Student: The target is thioredoxin from Psittacicella: MSNFVHELKDAEFNEKVTNKDANLGLVLVDFWAHWCGPCLQLAPFVEEVAEKLQGKVTVYKYEVFPEENQEARVLHGVRNIPTILLFKDGVLVDRRVGCLESNNVEELLTFVEKHL

The starting nanobody is: QVQLVESGGGLVQAGGSLRLSCAASGFTSSIDETHWYRQAPGKEREWVAAISSSSGRTHYADSVKGRFTISRDNAKNTVYLQMNSLKPEDTAVYYCNVFRFLSSGLNEDYWGQGTQVTVSA

In silico complex, binder last:
Amino acid sequence: MSNFVHELKDAEFNEKVTNKDANLGLVLVDFWAHWCGPCLQLAPFVEEVAEKLQGKVTVYKYEVFPEENQEARVLHGVRNIPTILLFKDGVLVDRRVGCLESNNVEELLTFVEKHL
Amino acid sequence: QVQLVESGGGLVQAGGSLRLSCAASGFTSSIDETHWYRQAPGKEREWVAAISSSSGRTHYADSVKGRFTISRDNAKNTVYLQMNSLKPEDTAVYYCNVFRFLSSGLNEDYWGQGTQVTVSA
């Protein structure tokens, strides 16, 4: 179990990600599946970003295929995985599709840090 | 050959109803999701509704909730969009989209040619 990346389900999505009245700050959601090789390659970098930016960003992983996890994926137009969505105080502010091109955590850190 | 054929479009007065159909053929496996999109002239294509093949769950854009219903007839491999209480702003070409995730994380999707819906004031 990760201390820095938390599981997220549709039932919690509004409360933890999109509720504009909850002062949520910057939230990262990693849309992934266990059968998705590129998702598994990305996961260690997401974990490292979550650790390095703890206190500055809240990081979730959202498994796309369990029946209980459909609504947020559909509503936010996630059609490829891995996809990372960034929300700031409940509002979608950026998205990133696919693996890191550089195989380097700095690419993901830069993506997140521009919204801090 | 994989084909999606939309039908049921037409001209209708505001307050009226239409039922669109999306008949799928040529698929060899299950379909993950079927979506309806629409595109009005000069505007970007906009998502309308979705139905999951596995769970039957449905989802709707806010602009159509309570007026449109998406459903599926598995025996006919056909998805329907029942459109009630139509408004002039619903005027658009409606597209059927069939979508699934691949194990690579990319997607495989197919689009129909579209069917015109025109709602007169």

How does it sit?

Tutor: Every structure and binding change here is a computational prediction, unconfirmed by measurement. Numbering runs sequentially along each chain, and residues are the binder's unless marked as the target's.

Y37, N97, F99, N107 and D109 surround target R79. In CDR3, F101 rests against a patch including target W35 and I81, while G105 pairs backbones with target I81. E33 forms a salt bridge with target R73, and CDR2 meets target E67, Q70 and E71.

Student: Would S55D+N107M mature affinity? S55 lies against target E67, and N107 hydrogen-bonds to target N80 and the target R79 backbone.

Tutor: No, predicted affinity erodes, and no reliable pose emerges. Methionine cannot replace the amide's hydrogen bonds, and aspartate may repel target E67. Either could be responsible.

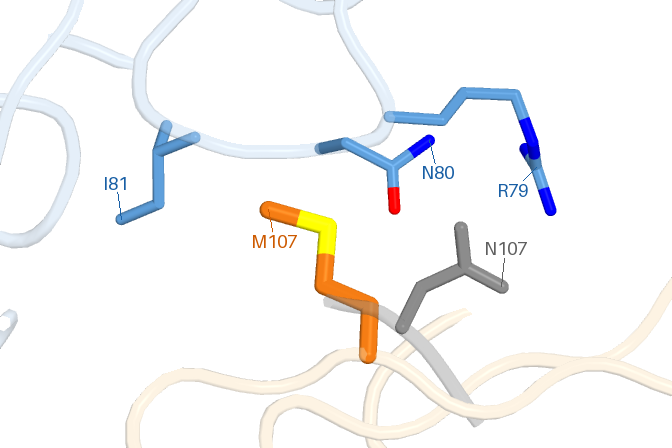
N107M is shown near target R79, N80 and I81, with the old side chain gray, the new one orange and target residues blue. Dashes in these pictures mark polar contacts in a single prediction; a bond that most other predictions lack is treated as absent in the text.

Student: Does S103Y+N107D make it stickier? S103 grazes target W35, C36 and G37, and N107 has those same bonds.

Tutor: No, it is predicted to be less sticky, with an uncertain pose. Aspartate lacks asparagine's side-chain hydrogen-bond donor, though tyrosine's bulk might also matter.

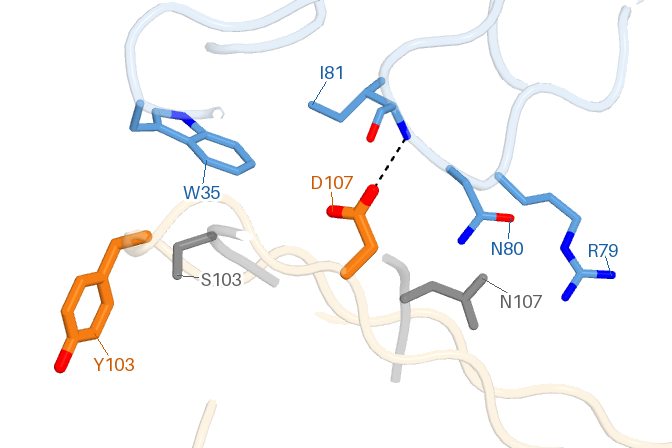
N107D and S103Y appear with target W35, R79, N80 and I81.

Student: S104 brushes target P38 and I81. Is S104T a gain, loss or wash?

Tutor: A predicted wash. Threonine keeps the same faint contacts, so its methyl apparently adds little. The start remains the working design.

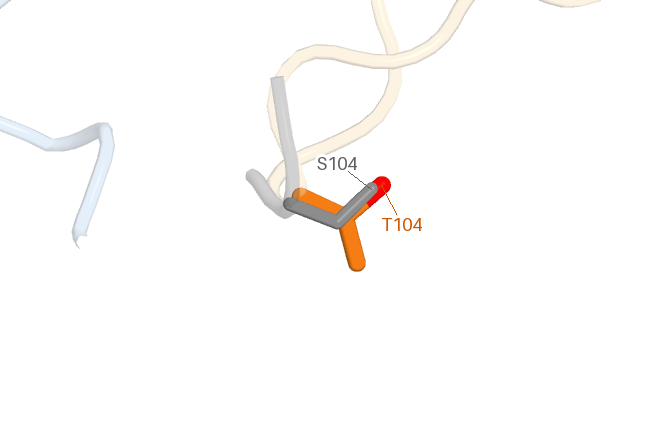
S104T is shown with no target residue near enough to draw.

Student: Any binding benefit from D32K? D32 has no consistent target contact.

Tutor: Yes, a predicted benefit, and this becomes the working design. K32 just reaches target E67, so charge reversal may suit that acidic neighborhood. The pose shifts: S52 meets target N69 and H59 meets target L75, while W47 loses its packing and R57 its hydrogen bond.

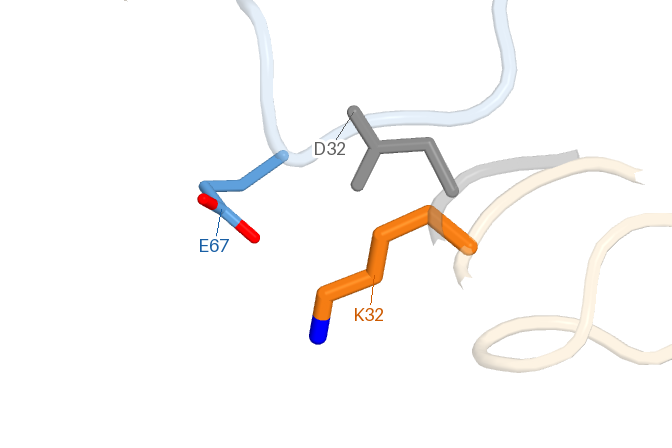
D32K appears near target E67, with the old binder laid onto the new pose.

Student: Would R57S+D109W count as affinity-maturing? R57 now skims target N69, and D109 forms a salt bridge with target R79.

Tutor: No, predicted affinity erodes sharply, leaving no dependable pose. Trading the salt bridge for a bulky ring is a plausible cause, though R57S may contribute.

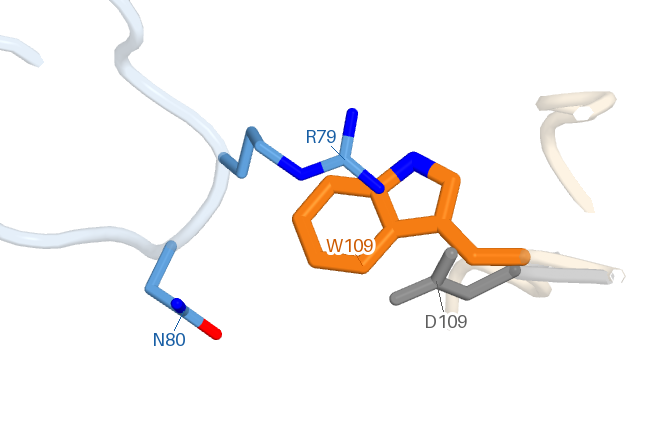
D109W appears near target R79 and N80, with the variant laid onto the earlier design's pose.

Student: Is it stickier with S55G+F99Y+F101H? S55 hydrogen-bonds to target N69, F99 leans on target R79, and F101 covers the patch around target W35, V64, P66 and I81.

Tutor: No, far less sticky in the prediction, with no clear placement. Histidine may be too polar for that largely hydrophobic patch, but the three effects cannot be separated.

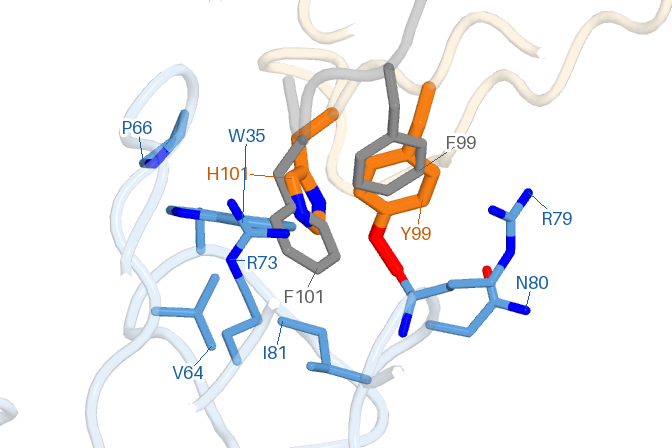
F101H and F99Y are shown with target residues including W35, V64, R79 and I81.

Student: E33 has its salt bridge to target R73. Quick check on E33Y: gain, loss or wash?

Tutor: A large predicted loss, without a trustworthy pose. Because this edit stands alone, it points directly to the glutamate, probably through its charge pairing.

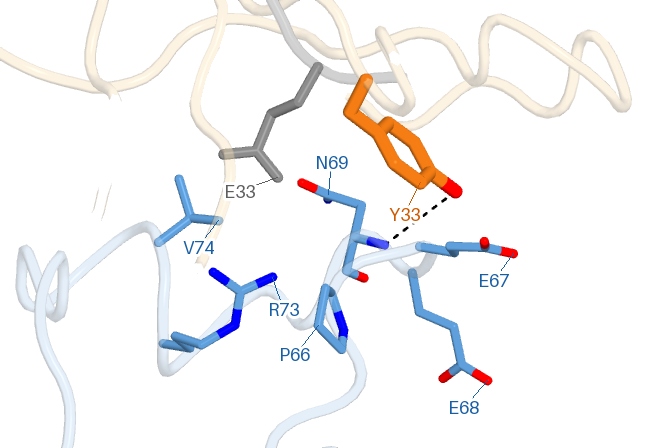
E33Y is shown with target residues including E67, N69 and R73.

Student: Any benefit from K32R+N97Y? K32 grazes target E67, and N97 hydrogen-bonds to target R79.

Tutor: None. It is a major predicted liability, and the pose is unresolved. K32R preserves charge, so tyrosine crowding target R79 seems the likelier cause.

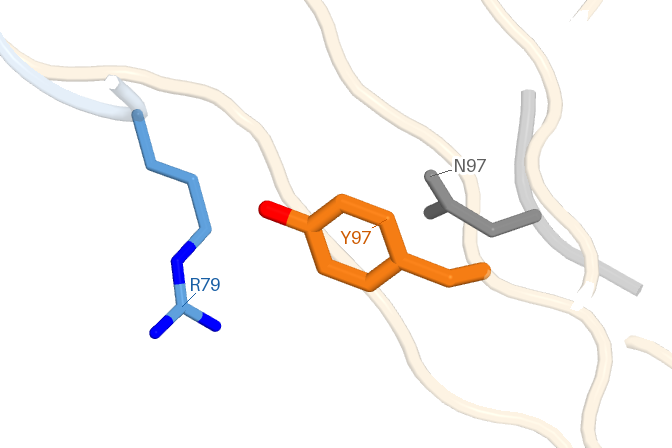
N97Y is shown beside target R79.

Student: Would S55R+R57I mature affinity? S55 bonds to target N69, which R57 only brushes.

Tutor: No, predicted affinity stays flat. I57 settles against target E71, R55 finds no lasting partner, and S52 leaves target N69. Gains and losses may cancel. The working design still carries only D32K.

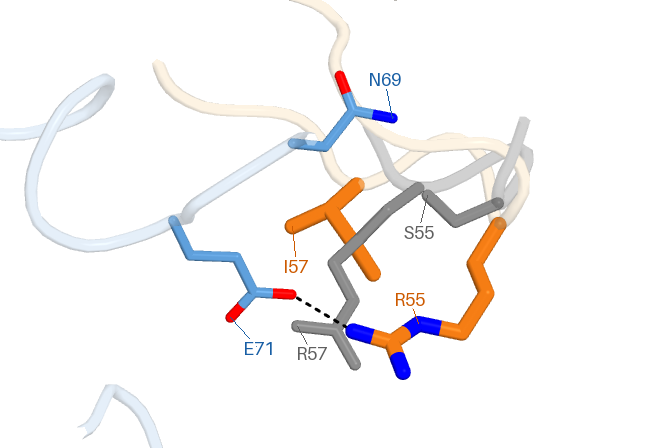
R57I and S55R appear with target N69 and E71.

Student: Does S52G+L102R+N107S make it stickier? S52 rests on target N69, L102 skims target W35, and N107 bonds to the target R79 backbone.

Tutor: Yes, it is predicted to be stickier, and all three carry forward. In a shifted pose, G52 grazes target Q70, R102 skims target W35, and the S107 backbone bonds to target N80. G105 regains target I81 and W47 regains target V74, while H59 leaves target L75. Smaller side chains may let the loops seat better, but no single edit earns the credit.

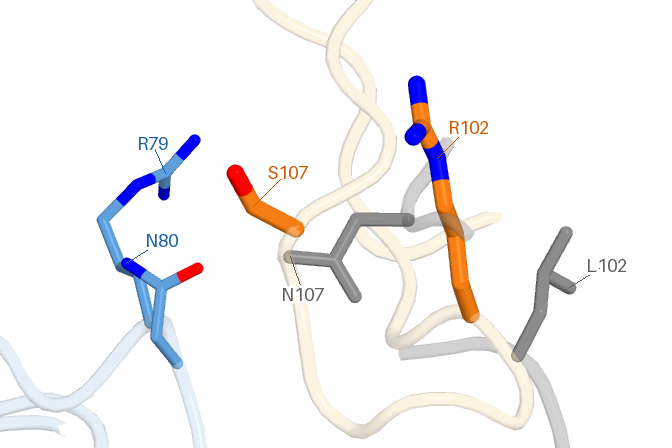
N107S and L102R appear with target R79 and N80, with the old binder laid onto the new pose.

Student: G52S+F99Y: gain, loss or wash? G52 lightly touches target Q70, and F99 lies against target R79.

Tutor: A heavy predicted loss, with no convincing pose. Both steps containing F99Y fare badly, suggesting its hydroxyl fits poorly, although restoring serine could also undo the new seating.

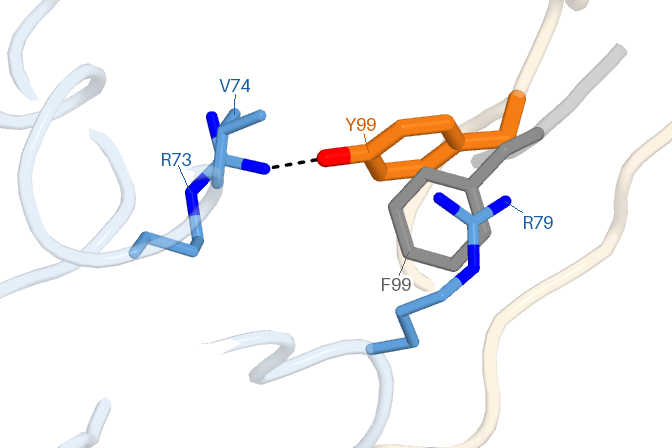
F99Y is shown with target R73, V74 and R79.

Student: Any binding benefit from L106T+D109E? L106 brushes target R79 and N80, and D109 pairs with that arginine.

Tutor: Yes, a predicted benefit, and both join the working design. T106 keeps the light contacts and E109 the salt bridge, so the contacts do not explain the gain.

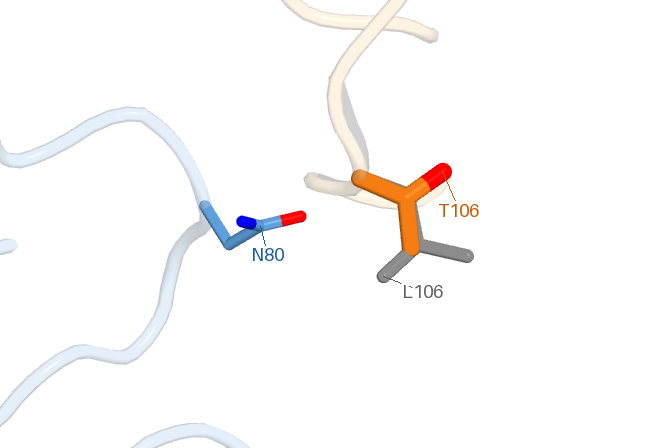
L106T is shown beside target N80.

Student: Is N97T+T106V affinity-maturing? N97 hydrogen-bonds to target R79, while T106 grazes target R79 and N80.

Tutor: No, computed affinity falls steeply. T97 has no stable contact, and V106 skims target N80 and I81. S55 gains packing and S107 gains hydrogen bonds, but losing the N97 bond may outweigh them.

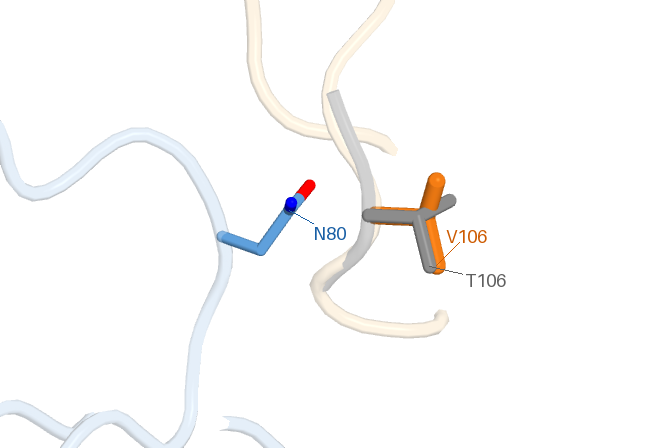
T106V is shown beside target N80.

Student: Does R57K+T106S add stickiness? R57 now bonds to the target E67 backbone, and T106 still grazes target R79 and N80.

Tutor: No, it is modelled as about equally sticky, so neither is kept. K57 only brushes target E67, E68 and Q70, and S106 keeps threonine's contacts. The arginine's bond seems dispensable.

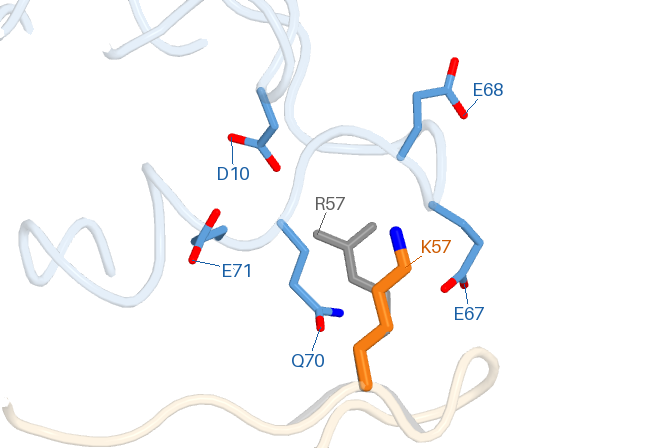
R57K appears with target D10, E67, E68, Q70 and E71.

Student: Gain, loss or wash for F101M+S103E? F101 contacts target W35, V64, R73, R79, N80 and I81, while S103 skims target W35 and C36.

Tutor: A predicted gain, and both are kept. M101 adds target P66 and gives up target R73 and N80, while E103 grazes target W35. I31, E33 and S55 pick up target E67, N69 and E68 respectively, and W47 leaves target V74. Flexible methionine may fit the patch better, though E103 could contribute.

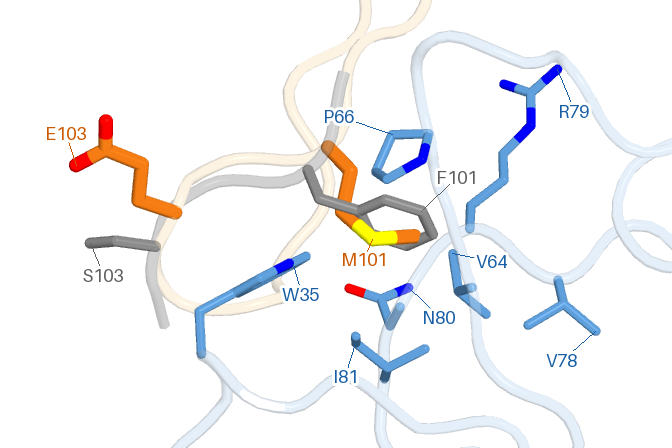
F101M and S103E appear with target residues including W35, V64, P66 and I81.

Student: Any benefit from S54R+R102E+S107L? S54 brushes target E67, and R102 brushes target W35. S107 sits against target R79, its backbone bonded to target N80.

Tutor: None. It is a severe predicted liability, with no reliable pose. Leucine may crowd the target loop, or the charge changes may hurt.

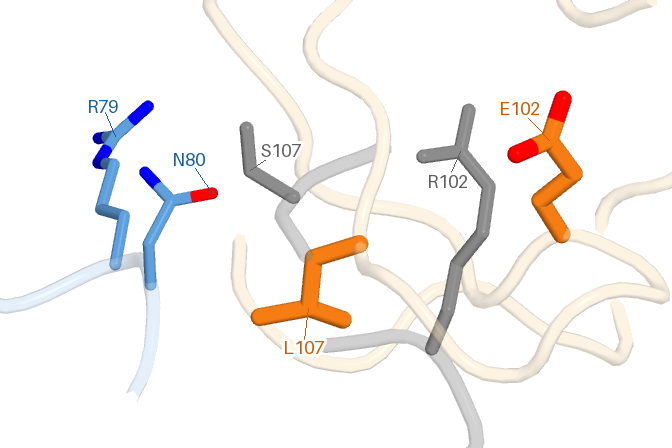
S107L and R102E appear with target R79 and N80, with the variant laid onto the earlier design's pose.

Student: Would N97D+E103P+S107T mature affinity? N97 bonds to target R79, E103 grazes target W35, and S107 meets target R79 and N80.

Tutor: No, predicted affinity erodes greatly. Yet D97 forms a salt bridge with target R79, T107 adds hydrogen bonds, and P103 skims target W35 and C36. Elsewhere, I31 loses target E67 and H35 its bond to target R79. The contacts do not readily explain so large a drop, though proline might strain CDR3.

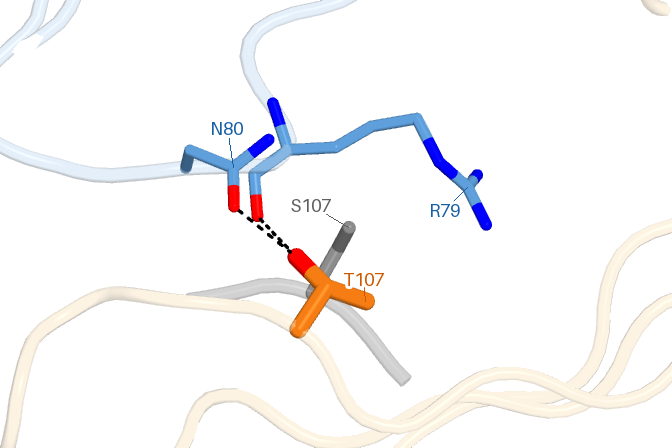
S107T is shown with target R79 and N80.

Student: Which design comes out best?

Tutor: The one carrying D32K+S52G+F101M+L102R+S103E+L106T+N107S+D109E. It has a confidently modelled interface and is predicted to bind far better than the start.

Its sequence is: QVQLVESGGGLVQAGGSLRLSCAASGFTSSIKETHWYRQAPGKEREWVAAIGSSSGRTHYADSVKGRFTISRDNAKNTVYLQMNSLKPEDTAVYYCNVFRMRESGTSEEYWGQGTQVTVSA

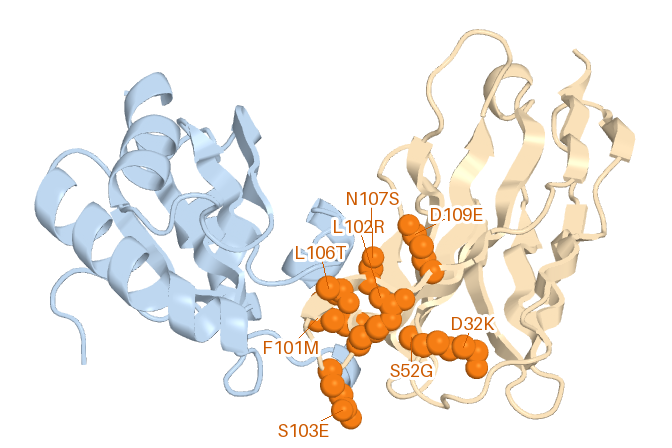
The whole final complex shows the target in pale blue and the binder in pale orange, with side chains that differ from the start as orange spheres.

Student: So what does this target want?

Tutor: The predictions favor enclosing target R79 with hydrogen bonds from H35, Y37 and N97, phenylalanine at 99 and an acid at 109. They favor glutamate at 33 for target R73, a hydrophobic side chain such as methionine at 101 for the patch around target W35, and lysine over aspartate at 32. G105 and a small S107 supply backbone bonds to target I81 and N80, while positions 57 and 104 look more tolerant.

The clearest thing to avoid is trading E33 for tyrosine. Replacing N97, adding a hydroxyl to F99, or putting large nonpolar side chains at 107 or 109 also looks unfavorable, though that evidence comes only from combined edits.